Client: The target is an acyl carrier protein from Vallitalea: MVLGYVQKTIAEKIGVEKPKEISLEFSFVEDKRMNEDEFFSMLEDLEEEMQIDLVDYAWKFETVKQLVDYINRHK

The starting nanobody, numbered sequentially, is: QVQLVESGGGLVQAGGSLRLSCAASGRTSRLFRAGWFRQAPGKEREFVAVVGWLFGDTDYAHSVKGRFTISRDNAKNTVYLQMNSLKPEDTAVYYCAVRVWVGGGGSDEYWGQGTQVTVSS

Co-folded model of the target and the binder:
């Protein structure tokens, strides 16, 4: 559920047609298709959906796995 | 609010090196870009270098590429400019600037007071 929302949000930002192909090891830093402005915007979208604070902790999320694990621990 | 303090400027002979530092304090959790700009007397302020705070990507003005290196240390909330092979035309006041995310696609921009770099022949 959380992974699915995160994958969908990433796919919309970088233009990937198949969200499920975005792996847990996907790195926001190494992929380069999302700049830092878009990364903060993605986190805001997820904050609205998940009702948790993410933007202030942006420095913690290099990979999809780190972001998903954080959301699951704090929802 | 973010406060920026530059240091490391000074007088140096052509061919020399200087390292500028810019320490950020205050609400720094949403920093996403940091950079250096410079202004020589009688000229407009010009871009020197920028680094992505989280992703570490860099970009440089053509005139400094290969000679200057921007870096940052997130643990110290500090951005650096290593300036090598300095030329008299690098003489300027160097300003640190950062961008902070404020939501809704917007950002605030904060500037330091500047540090003088003077390169003599």
């Amino acid at each position: 559920m959380v992974l699915g929302y995160v994958q969908k949000t990433i796919a919309e930002k970088i233009g990937v047609e198949k969200p499920k192909e975005i792996s847990l090891e996907f790195s926001f830093v190494e992929d380069k298709r999302m700049n830092e402005d878009e990364f903060f915007s993605m986190l805001e979208d997820l904050e609205e959906e998940m009702q948790i604070d993410l933007v202030d902790y942006a420095w913690k999320f290099e990979t999809v796995k780190q972001l998903v694990d954080y959301i699951n621990r704090h929802k | 609010q973010v406060q920026l303090v530059e240091s490391g400027g000074g007088l140096v002979q052509a061919g020399g090196s200087l390292r500028l530092s810019c320490a950020a304090s205050g609400r720094t959790s949403r920093l996403f870009r940091a950079g250096w700009f410079r202004q020589a007397p009688g000229k407009e302020r010009e871009f020197v270098a920028v680094v992505g705070w989280l992703f570490g990507d860099t970009d440089y003005a053509h005139s400094v590429k290969g000679r200057f290196t921007i870096s940052r240390d997130n643990a110290k909330n500090t951005v650096y400019l290593q300036m090598n092979s300095l030329k008299p035309e690098d003489t300027a006041v160097y300003y640190c600037a950062v961008r902070v995310w404020v939501g809704g696609g917007g950002s605030d921009e904060y500037w330091g007071q500047g540090t003088q770099v003077t390169v003599s022949s």

Consultant: Every structure and outcome here reflects a computed view of the interface, not a laboratory measurement.

Client: What happens with asparagine in place of the binder's Ser29 and isoleucine in place of Leu31?

Consultant: Predicted affinity rises, making this the working design. Ser29 hydrogen-bonds to target Asp56; asparagine bonds to that residue's backbone and also rests against it. Position 31 only grazes target Phe40 either way. The closer fit may outweigh binder Trp101 losing contact with target Glu44.

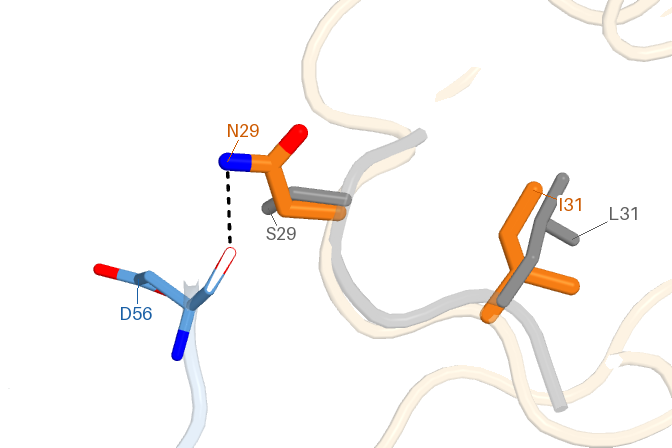
Asn29 and Ile31 with target Asp56; old side chains are gray, new ones orange and target residues blue. Only one of the repeated predictions is pictured each time, with dashes for its possible hydrogen bonds; the description keeps to bonds found in a majority of the models.

Client: And tyrosine in place of Phe55, with aspartate in place of Gly56?

Consultant: Predicted affinity falls sharply, so both are dropped. Phe55 nestles among target Phe28, Val29, Asn35, Glu36 and Phe39. The variant cannot be placed reliably, so a buried hydroxyl or repulsion from target Glu36 is only conjecture.

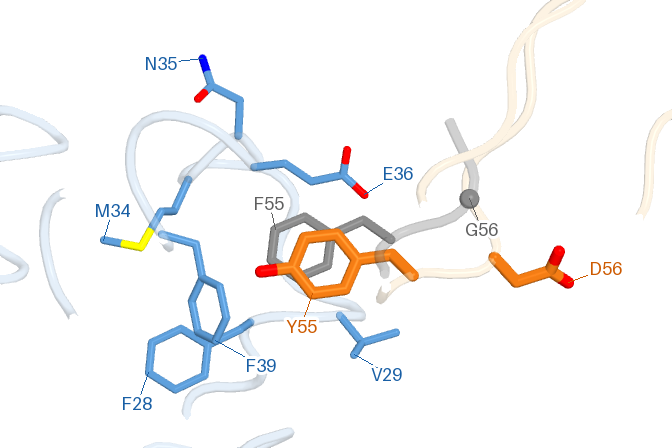
Tyr55 and Asp56 with target Phe28, Val29, Glu36 and Phe39.

Client: What about leucine in place of Phe32 and glutamate in place of Arg99?

Consultant: Predicted affinity is much higher, and both join the working design. Leucine keeps phenylalanine's contacts with target Asp37 and Phe40 and adds Glu36. Binder Arg30 now reaches target Phe40, and binder Trp101 regains target Glu44. Leucine may fit better, though Glu99, without lasting target contact, could contribute indirectly.

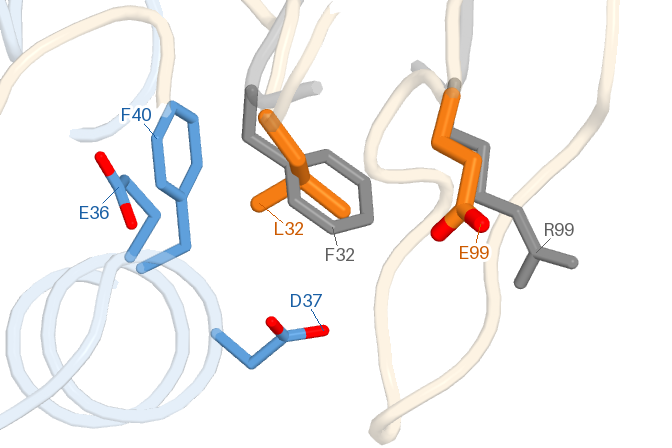
Leu32 and Glu99 with target Glu36, Asp37 and Phe40.

Client: Leucine in place of Gly56 and threonine in place of Glu109?

Consultant: The predicted effect is positive, so both are kept. Position 56 still just brushes target Glu36, and 109 has no stable contact; the contacts don't explain the gain.

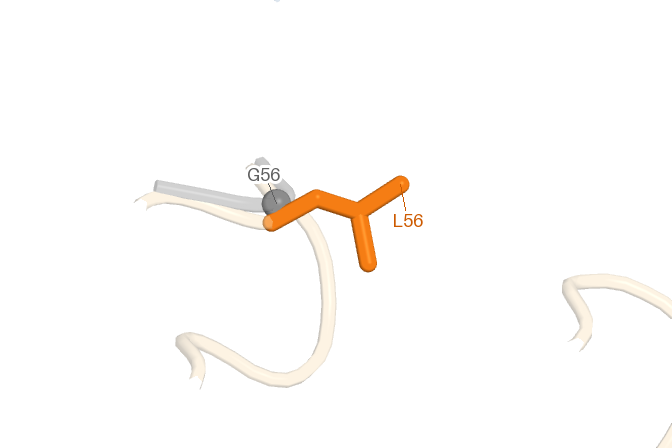
Leucine in place of Gly56, with no target residue near enough to draw.

Client: How about asparagine in place of both Leu32 and Gly104?

Consultant: That is expected to hurt, and the working design stands. Asn32 hydrogen-bonds to target Asp37 but gives up packing against it and Glu36, while binder Leu54 loses target Phe40 and Ala58. Position 104 keeps its backbone bond to target Glu44, so lost packing seems the likelier cause.

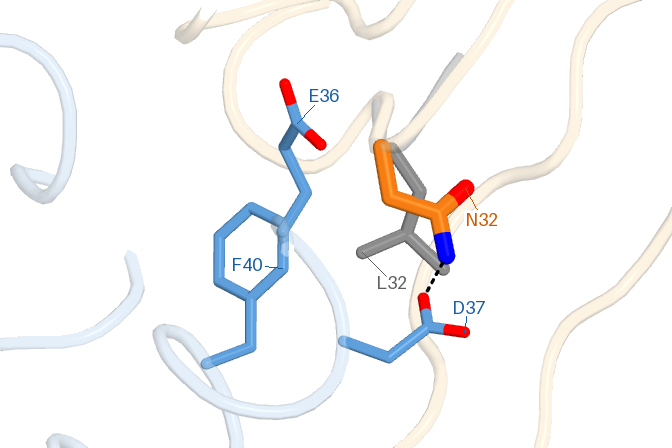
Asn32 with target Glu36, Asp37 and Phe40.

Client: Threonine in place of Leu54 and tryptophan in place of Asp57?

Consultant: Predicted affinity is far lower; neither stays. Leu54 lies against target Phe39, Phe40, Ala58 and Trp59, of which the shorter threonine reaches only Phe39. Tryptophan forfeits the salt bridge to target Lys32. Either loss could matter.

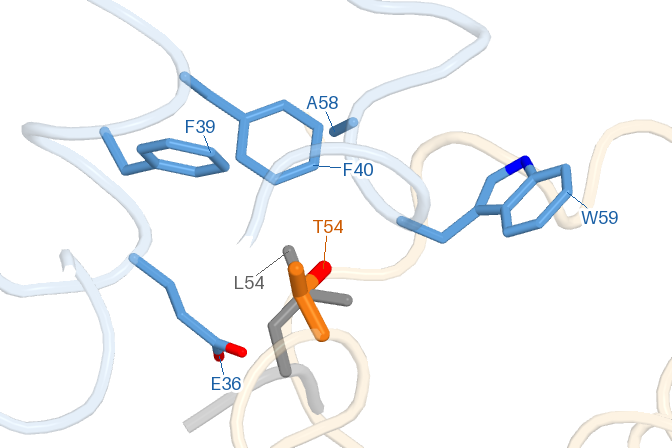
Thr54 with target Phe39, Phe40, Ala58 and Trp59.

Client: What of lysine in place of Arg33 and histidine in place of Trp101?

Consultant: They are predicted to impair binding greatly and are discarded. Though still positive, lysine loses arginine's salt bridge to target Asp37. Histidine retains target Phe40 and Glu44 but not Asp37 or Ser41. Reach may matter at both positions.

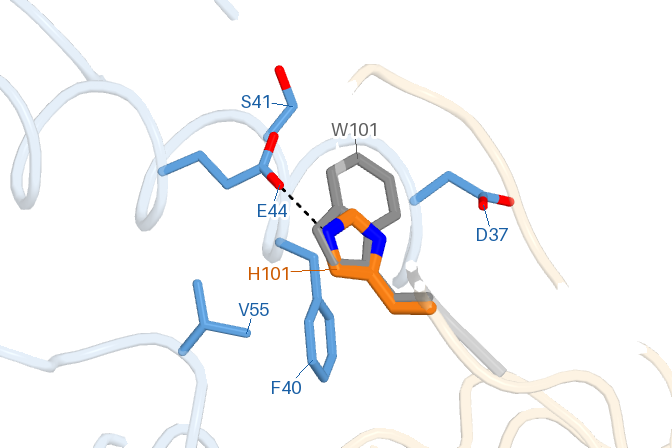
His101 with target Asp37, Phe40, Ser41 and Glu44.

Client: Serine in place of Leu32 and isoleucine in place of Phe55?

Consultant: The predicted effect is strongly negative, so neither is kept. Serine touches only target Phe40. Isoleucine exchanges target Val29 and Asn35 for Lys32, while binder Asp57 loses its salt bridge and approaches target Glu36, a like charge. The smaller side chains probably fill this surface poorly.

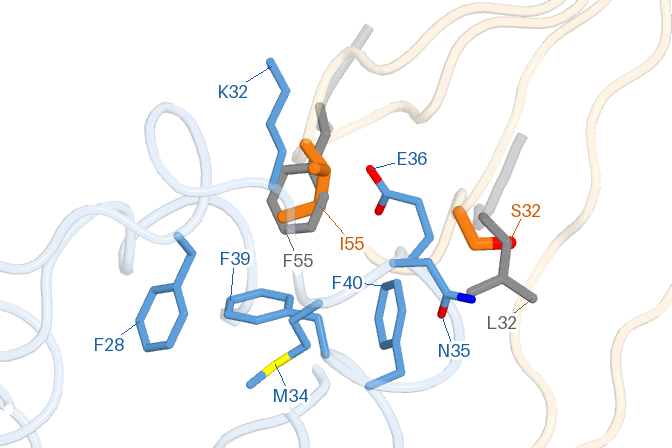
Ile55 and Ser32 with target Phe28, Lys32, Glu36, Phe39 and Phe40.

Client: And isoleucine in place of Leu56, with serine in place of Gly103?

Consultant: Predicted affinity falls, leaving the working design unchanged. Serine gains a hydrogen bond to target Glu44, but binder Trp53 and Leu54 lose their backbone bonds to target Glu36. Isoleucine, branched near the backbone, may distort their loop.

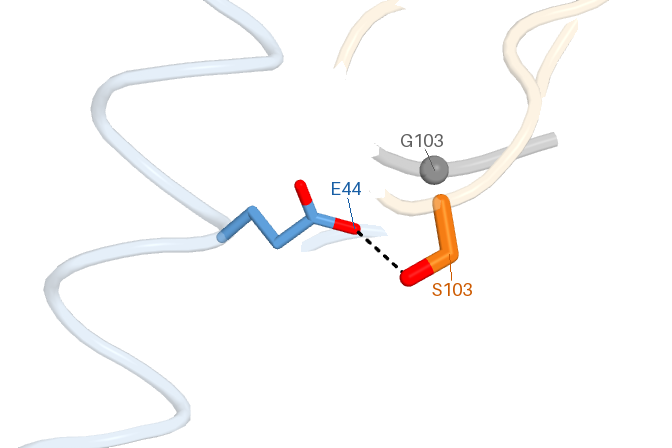
Ser103 with target Glu44.

Client: Isoleucine in place of Leu32 and glutamate in place of Asp108?

Consultant: This variant has lower predicted affinity and is set aside. Isoleucine loses target Asp37 and Phe40, and the same backbone bonds to target Glu36 disappear. Position 108 makes no lasting contact, which suggests that shape at 32 matters.

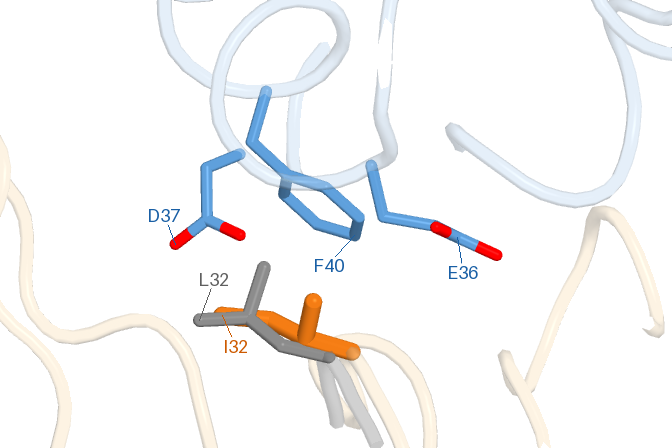
Ile32 with target Glu36, Asp37 and Phe40.

Client: What about alanine in place of Arg30 and phenylalanine in place of Gly52?

Consultant: The pair is expected to hurt badly and is dropped. Alanine loses target Val55 and the salt bridge to target Asp56, whose bond with binder Asn29 also goes. Phe52 leans on target Glu36, apparently without compensating.

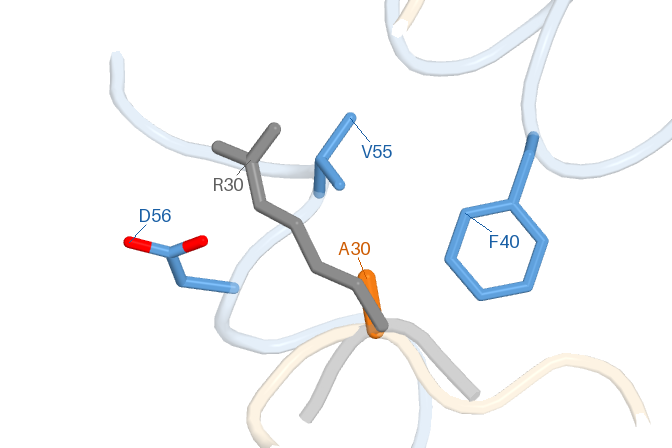
Ala30 with target Phe40, Val55 and Asp56.

Client: Phenylalanine in place of Leu32 and glycine in place of Arg33?

Consultant: Predicted affinity falls steeply; the working design holds. Phenylalanine touches the same residues as leucine, but glycine cannot bridge to target Asp37, and binder Trp101 loses its hydrogen bond to target Glu44. These polar losses plausibly contribute.

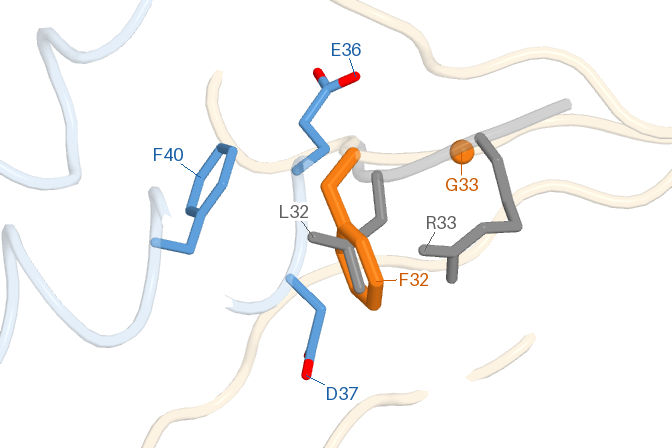
Phe32 and Gly33 with target Glu36, Asp37 and Phe40.

Client: Methionine in place of Arg33 and tyrosine in place of Leu56?

Consultant: The predicted effect is negative, so neither is adopted. Tyrosine, like leucine, merely skims target Glu36. Uncharged methionine gives up the salt bridge to target Asp37, probably the greater cost.

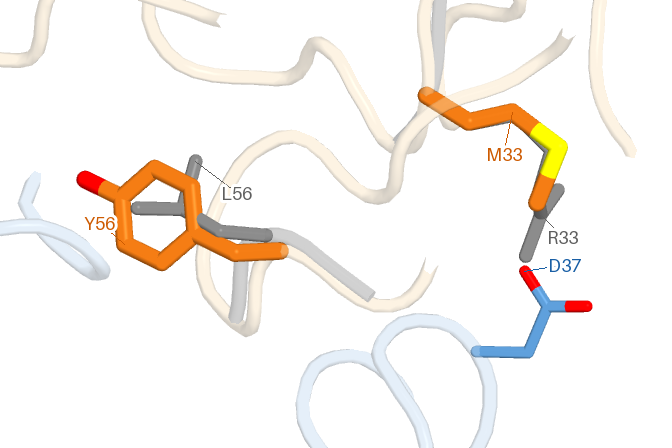
Met33 and Tyr56 with target Asp37.

Client: How does tyrosine in place of Arg30 fare with glycine in place of Arg33?

Consultant: Predicted affinity is much lower, and both arginines stay. Tyrosine still meets target Val55 and hydrogen-bonds to target Asp56, but the salt bridges to that residue and target Asp37 are gone. This acidic surface seems to prefer positive partners.

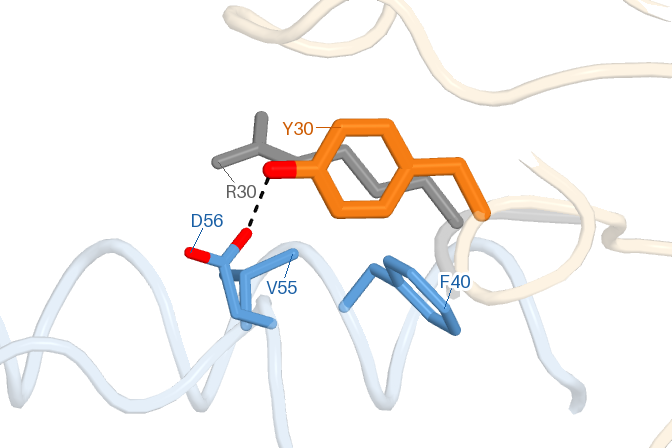
Tyr30 with target Phe40, Val55 and Asp56.

Client: Tyrosine in place of both Leu32 and Trp101?

Consultant: That is predicted to impair binding severely and is not kept. Tyr32 preserves leucine's contacts, but Tyr101, like histidine, misses target Asp37 and Ser41. Binder Asp57 also loses its salt bridge. A single ring may be too small at 101.

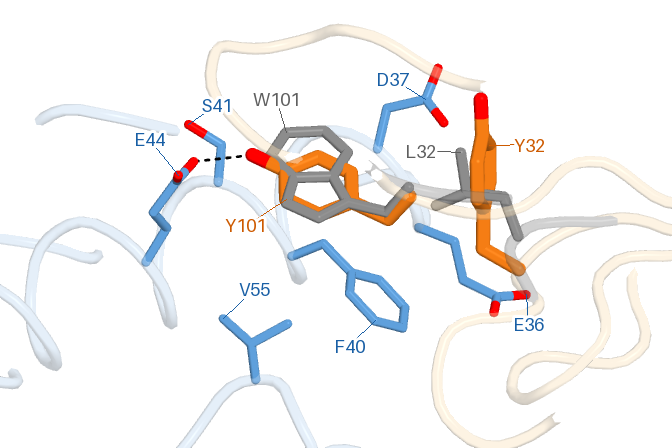
Tyr101 and Tyr32 with target Asp37, Phe40, Ser41 and Glu44.

Client: Phenylalanine in place of Leu32 and serine in place of Gly103?

Consultant: Predicted affinity is lower, so the working design remains. Local contacts look similar, but binder Arg30 loses target Phe40, binder Asp57 its salt bridge, and binder Trp101 its hydrogen bond. Added bulk may shift the interface.

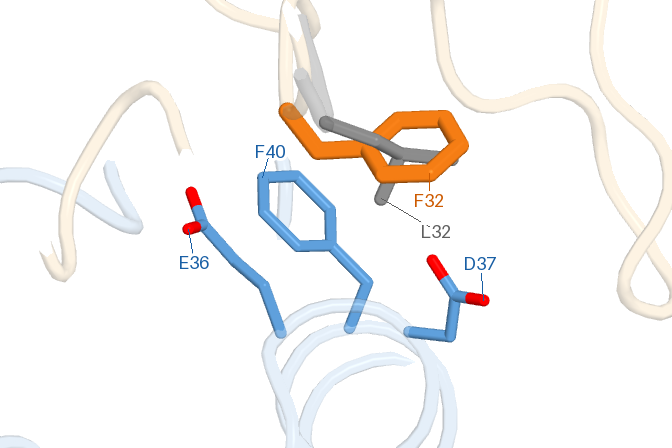
Phe32 with target Glu36, Asp37 and Phe40.

Client: Aspartate in place of Asn29 and tyrosine in place of Asp57?

Consultant: These are expected to hurt considerably, and neither is retained. Asp29 trades a hydrogen bond for likely repulsion from target Asp56. Tyrosine contacts target Glu36 but sacrifices the bridge to target Lys32, and binder Trp53 and Leu54 lose their backbone bonds.

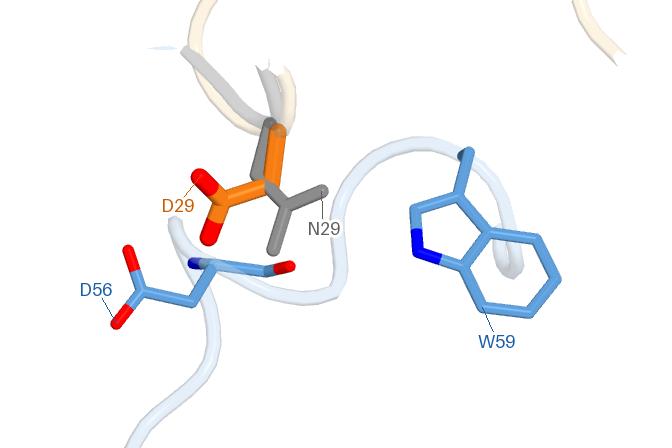
Asp29 with target Asp56 and Trp59.

Client: Which design comes out best?

Consultant: The one carrying Asn29, Ile31, Leu32, Leu56, Glu99 and Thr109, with a confidently modelled interface and far higher predicted affinity than the start: QVQLVESGGGLVQAGGSLRLSCAASGRTNRILRAGWFRQAPGKEREFVAVVGWLFLDTDYAHSVKGRFTISRDNAKNTVYLQMNSLKPEDTAVYYCAVEVWVGGGGSDTYWGQGTQVTVSS

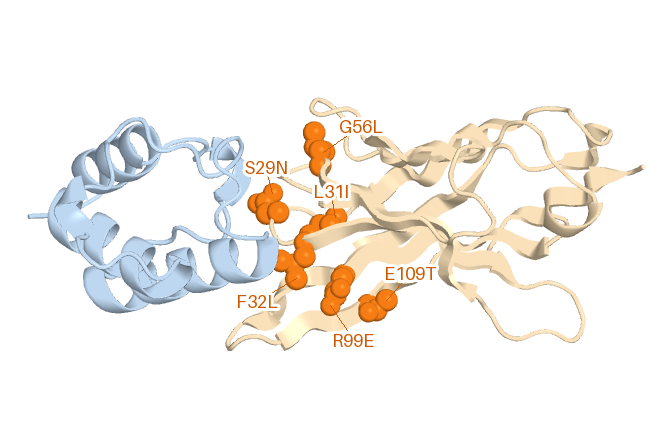
The final complex, with the target pale blue, the binder pale orange and changed side chains as orange spheres.

Client: What does this target want from a binder?

Consultant: The changes come in pairs, so individual roles are inferred. The predictions favor a hydrophobic center: binder Leu54 and Phe55 covering the patch around target Phe28, Phe39 and Trp59, with binder Leu32 and the broad ring of Trp101 against target Phe40. Around it they favor complementary charges, with binder Arg30, Arg33 and Asp57 meeting target Asp56, Asp37 and Lys32 respectively, plus neutral asparagine at binder position 29 and intact backbone bonds to target Glu36.

They disfavor shrinking those hydrophobic side chains, exchanging Leu32 for something polar, aromatic or differently branched, breaking the salt bridges, or putting an acid beside target Asp56.